Side-chain swaps in a minibinder against a Vagococcus metal-sensitive regulator

The starting design is an 85-residue minibinder that lays its first and third helices against a largely helical surface of a metal-sensitive transcriptional regulator from Vagococcus.

Target sequence: MQCDQRIMNRMRRAEGQMRGIQKMMLEEKECYDIMIQLSAVRSGIDNIMGIMAAENIKDCYENPVEDEQAQAERLAQAVQMIQKL

Starting binder sequence: SLSPTPQAIVDVLDVYAYALETENENIEAAIEALEDIIKAAEKVLADNPDGDPDDIAELKILIKLAKRLLRKLRRKLRRQRRAAQ

This is the structural model for those sequences.
């Protein structure tokens, strides 16, 4: 599966935010301030997961496999993933 | 080409991903897009009661998912507006 550039950009942003949080911990910033930044990272990861789940279901509809049972199982798994978000 | 119900599924997923991508830059555009796609998808359900039952069930799930994201974004917009006062 080819990585989407918009997903990769969001992953890079999340990585940078985590490095900044490590620096805040080393500088002994207040717990509240660190938790605000952790919450921003979590929100970004949730968005990545939502985009990936949506693209996965789209792919099932746009590029179906010929085996009817395999296609049904593939779609069921993709739907289950998006429902857990 | 896809039948109306599977096409609506793809369209809802496209807008769902768009809304997640766009909410930080332009939350109002994300909200408007979700409102529009929900209306369109509900019309497809109304116009196609005899469509594939699995596709109908899936579209209903995705409409609920889109409505949940819409509520989340409306709350986020209200928080942003209060903070700006």
């Amino acid at each position: 599966m080819q990585c989407d550039q918009r997903i990769m950009n969001r992953m890079r942003r999340a990585e940078g935010q985590m490095r900044g949080i490590q620096k805040m911990m080393l500088e002994e910033k207040e717990c509240y301030d660190i938790m605000i930044q952790l919450s921003a990272v979590r929100s970004g990861i949730d968005n990545i997961m939502g985009i990936m789940a949506a693209e996965n279901i789209k792919d099932c509809y746009e590029n179906p496999v010929e085996d009817e049972q395999a296609q049904a199982e593939r779609l069921a798994q993709a739907v289950q993933m998006i429902q857990k978000l | 080409s896809l039948s109306p119900t599977p096409q609506a599924i793809v369209d809802v997923l496209d807008v769902y991903a768009y809304a997640l991508e766009t909410e930080n830059e332009n939350i109002e555009a994300a909200i408007e897009a979700l409102e529009d796609i929900i209306k369109a998808a509900e019309k497809v359900l109304a116009d196609n009661p005899d469509g594939d039952p699995d596709d109908i069930a899936e579209l209903k799930i995705l409409i609920k998912l889109a409505k949940r994201l819409l509520r989340k974004l409306r709350r986020k917009l209200r928080r942003q507006r209060r903070a700006a006062q």

All structures and effects on binding described here come from computational prediction, and none is measured.

On binder helix 1, Pro6, Ile9, Val10, Leu13, Tyr16 and Leu20 cover the target from Asn47 to Tyr61. The binder's Asp14 and Glu21 form salt bridges with target Lys58 and Arg6, respectively, and its Glu23 hydrogen-bonds to target Asn47. On binder helix 3, Glu58, Ile61, Leu65 and Arg68 meet the target between Val79 and Leu85. Each mutant of the binder is made from the running best and compared with it.

Leu20Phe is predicted to impair binding. The ring still lies against target Asn47, Gly50 and Ile51, but the backbone hydrogen bond to Asn47 disappears, as does the bond from binder Glu23. The bulkier side chain may shift the binder, since its distant Pro6 and Glu58 also lose packing.

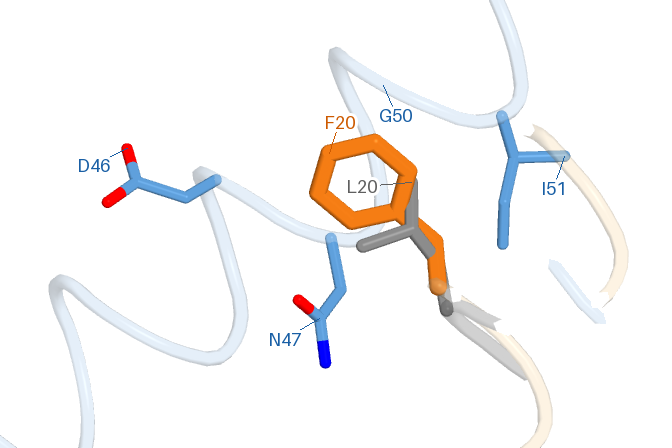
Leu20Phe beside target Asn47, Gly50 and Ile51, with the old side chain gray, the new one orange and target residues blue. Throughout, dashed lines are the polar contacts of just the one model drawn; the text follows the consensus of the predictions, so the two can differ.

Leu20Ile is predicted to be very harmful. Leucine's contacts with target Asn47, Gly50 and Ile51 give way to a complex that cannot be modelled reliably. The two side chains are isomers, so shape is the likely cause: isoleucine branches at the beta carbon, next to the backbone.

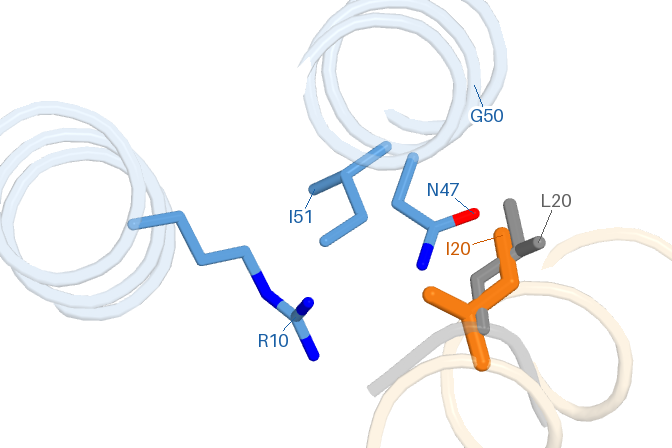
Leu20Ile with target Arg10, Asn47, Gly50 and Ile51.

For Asn24Asp, the predicted effect is positive. The asparagine on helix 1 has no lasting partner, whereas aspartate forms a salt bridge with target Arg13. A negative charge plausibly suits this arginine-rich part of the target, and the mutant becomes the running best.

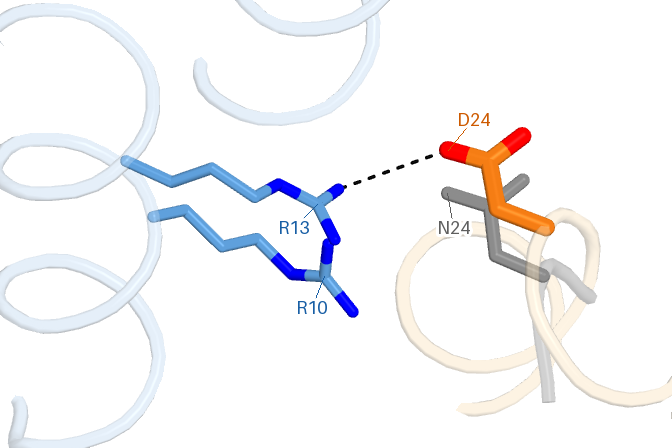
Asn24Asp with target Arg10 and Arg13.

Asp14Asn is predicted to impair binding severely. Aspartate pairs with target Lys58 while lying near the like-charged target Glu55. Asparagine removes that repulsion and still touches and hydrogen-bonds to the lysine, which suggests that the lost salt bridge outweighs the relief.

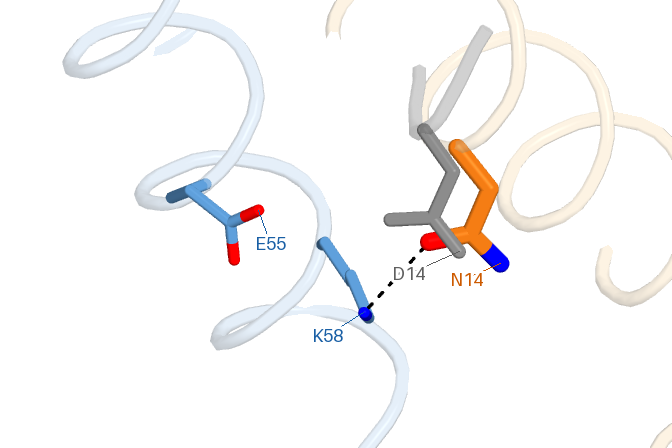
Asp14Asn with target Glu55 and Lys58.

The predicted effect of Leu20Val is strongly negative. Where leucine rests on target Gly50 and Ile51, valine leaves the binder's placement uncertain. Like isoleucine it is beta-branched, so this site appears to need leucine's reach and its greater ease in a helix.

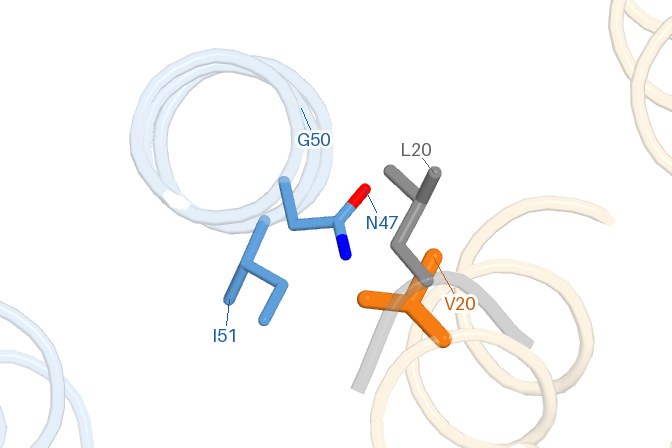
Leu20Val with target Asn47, Gly50 and Ile51.

Glu21Pro is predicted to be highly harmful. Glutamate supplies a salt bridge to target Arg6, a backbone hydrogen bond with target Arg10 and packing against target Ile51, while the mutant yields no dependable arrangement. Proline lacks both the charge and a backbone amide hydrogen, and probably distorts helix 1.

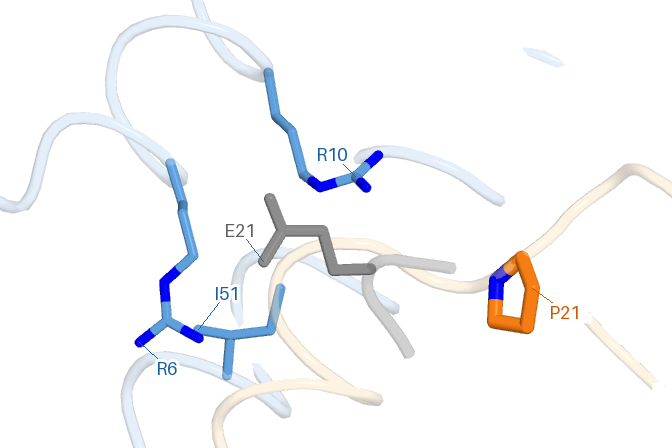
Glu21Pro laid onto the earlier design's pose, with target Arg6, Arg10 and Ile51.

On helix 3, Leu65Val is predicted to improve binding. Leucine touches target Ile82, and valine meets both Ile82 and Gln83. Binder Arg68 gains hydrogen bonds to the backbone of those residues and binder Tyr16 settles against target Gly50, although binder Val10 leaves target Glu62. The shorter side chain may let the helix draw closer. The swap joins Asn24Asp in the running best.

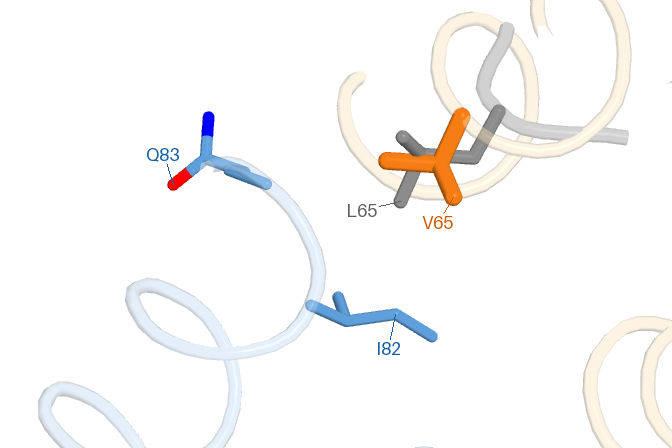
Leu65Val with target Ile82 and Gln83.

Leu62Val, a turn away, is predicted to impair binding greatly. Leucine only grazes target Ile57 and Ile82, yet with valine the binder has no trustworthy position on the target. Such light contacts do not explain the result, though leucine may support the binder's own fold.

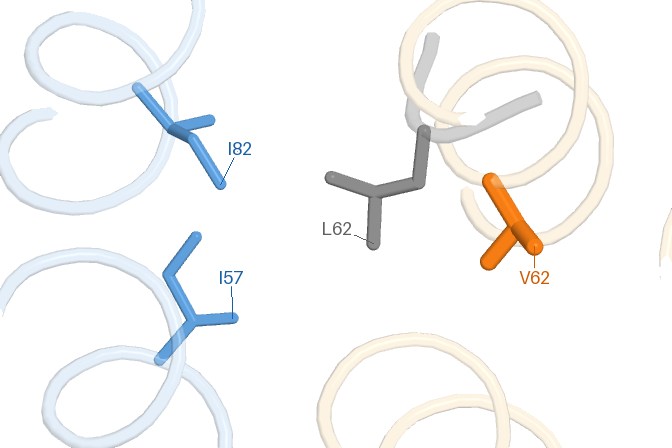
Leu62Val laid onto the earlier design's pose, with target Ile57 and Ile82.

Asp14Gln has a negative predicted effect. The salt bridge to target Lys58 dwindles to a glancing contact. Both neutral amides thus fall short of aspartate, pointing to charge as the useful property here.

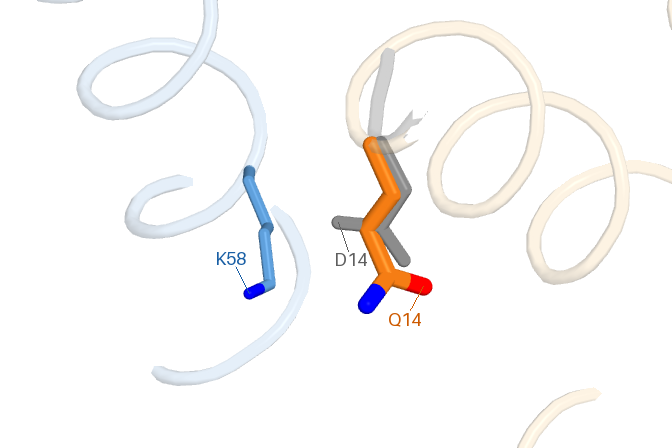
Asp14Gln with target Lys58.

Val65Tyr is predicted to be harmful. Tyrosine keeps valine's contact with target Gln83 but loses Ile82. Binder Ile61 also comes away from target Val79 and Gln83, and binder Tyr16 from target Gly50. The large ring may prop open a region that valine allows to close.

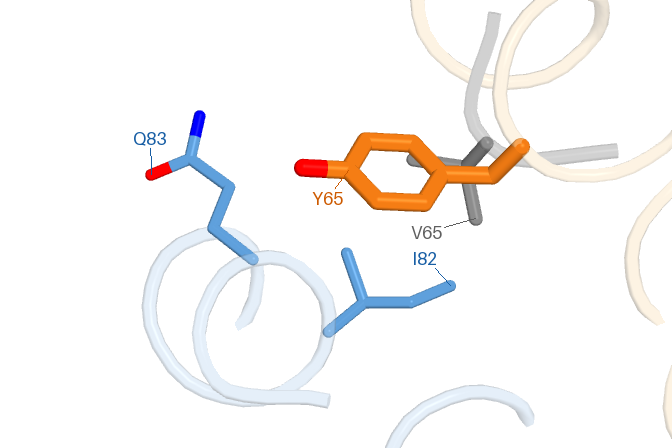
Val65Tyr with target Ile82 and Gln83.

For Ala17Leu, on helix 1, the predicted effect is sharply negative. Alanine just brushes target Ile51, Ala54 and Glu55. Leucine packs against the first two, and binder Glu58 and Lys64 gain bonds to target Tyr61 and Gln83. However, binder Leu20 loses its bond to target Asn47 and its contact with Gly50, and binder Tyr16 leaves target Ile82. The extra bulk seems to displace more valuable contacts than it adds.

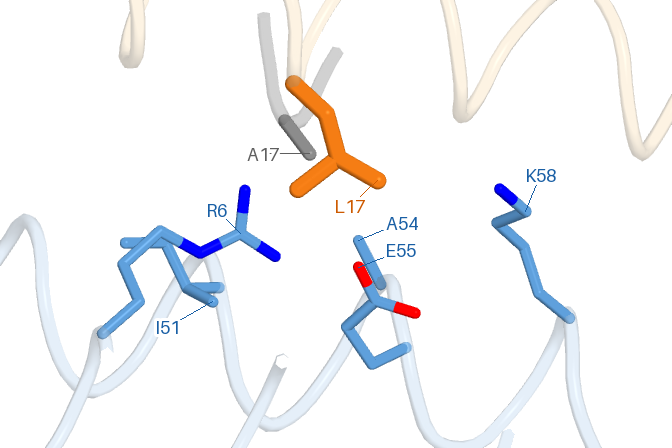
Ala17Leu with target Ile51, Ala54 and Glu55.

Ile61Leu is predicted to impair binding. Either side chain reaches target Val79 and Gln83, but with leucine the binder's Val65 no longer touches Gln83. Moving the branch point probably disturbs the fit of these helix 3 neighbours.

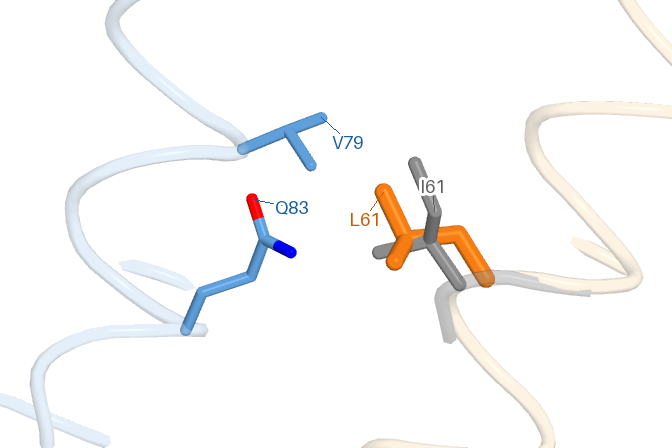
Ile61Leu with target Val79 and Gln83.

Ile61Tyr is also predicted to be harmful. The ring retains target Gln83 and gives up Val79. Binder Val65 loses target Gln83, and binder Arg68 loses its bonds to the backbone of target Ile82 and Gln83. Binder Val10 regains target Glu62, but isoleucine's compact shape apparently counts for more.

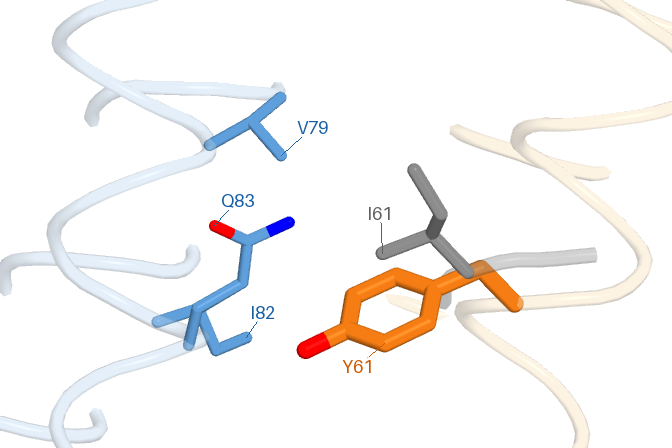
Ile61Tyr with target Val79, Ile82 and Gln83.

With Glu23Asn, the predicted effect is strongly negative. Glutamate hydrogen-bonds to target Asn47 from helix 1, whereas the mutant cannot be placed with any certainty. Asparagine is both shorter and uncharged, and either difference could be responsible.

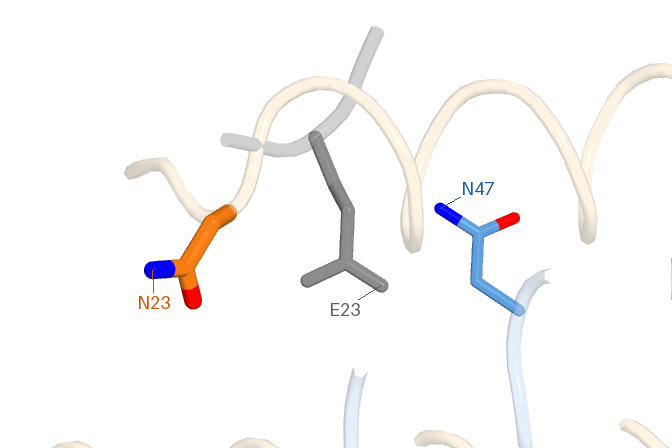
Glu23Asn with target Asn47.

Glu58Arg is predicted to be helpful. From helix 3, glutamate only skims target Tyr61, Leu75 and Val79. Arginine hydrogen-bonds to the tyrosine and packs against the other two, while binder Asp55 gains packing and a hydrogen bond with the same tyrosine. A long aliphatic stem with a polar tip seems well matched to this mixed surface, and the swap is carried into the running best.

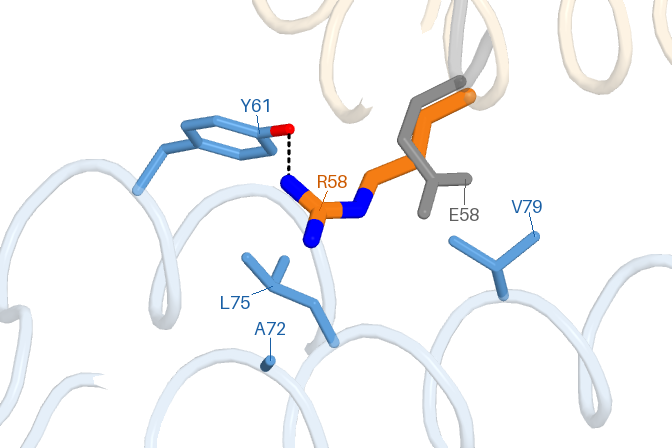
Glu58Arg with target Tyr61, Ala72, Leu75 and Val79.

Asp36Lys is predicted to be harmless, leaving binding about the same. Neither side chain makes a persistent target contact from this site on helix 2, which probably explains why reversing the charge matters so little. The swap is not kept.

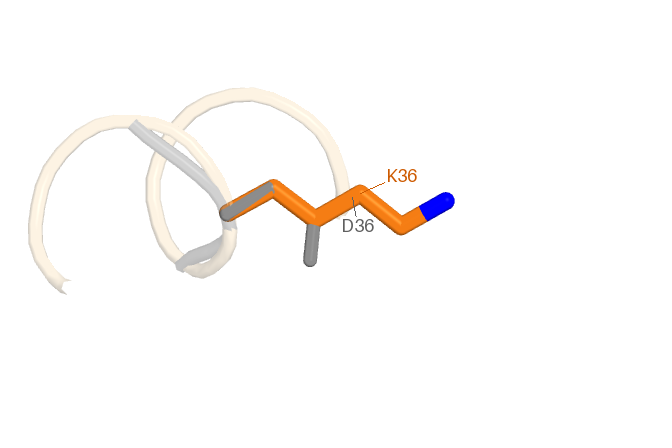
Asp36Lys, with no target residue close enough to be drawn.

The best design overall is Asn24Asp/Glu58Arg/Leu65Val. Together these swaps are predicted to improve binding greatly over the start, and the interface is modelled with confidence.

Final binder sequence: SLSPTPQAIVDVLDVYAYALETEDENIEAAIEALEDIIKAAEKVLADNPDGDPDDIARLKILIKVAKRLLRKLRRKLRRQRRAAQ

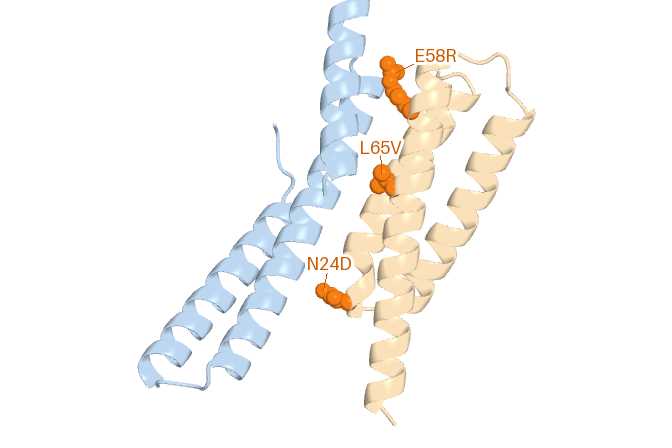
The final complex, with the target pale blue, the binder pale orange and the side chains changed by Asn24Asp/Glu58Arg/Leu65Val as orange spheres.

Against this target, the predictions favor a binder whose first helix offers a closely fitted, largely nonpolar strip bordered by acidic residues. Binder Pro6, Ile9, Val10, Leu13 and Tyr16, none of them varied here, form that strip with a small alanine at 17 and leucine at 20. Carboxylates at binder positions 14, 21 and 23 meet target Lys58, Arg6 and Asn47. Aspartate is also favored at 24, although its salt bridge to target Arg13 is not among the final design's modelled contacts.

On binder helix 3, the predictions favor arginine at 58 to span target Tyr61, Leu75 and Val79, isoleucine at 61, leucine at 62 and a compact valine at 65, with Arg68 bonding to the target's terminal backbone. They argue against neutral amides at 14 and 23, proline at 21, added bulk at 17, and aromatic rings at 20, 61 and 65. Branching has to be judged site by site: beta-branched side chains are preferred at binder positions 61 and 65, but are predicted to be very harmful at 20 and 62.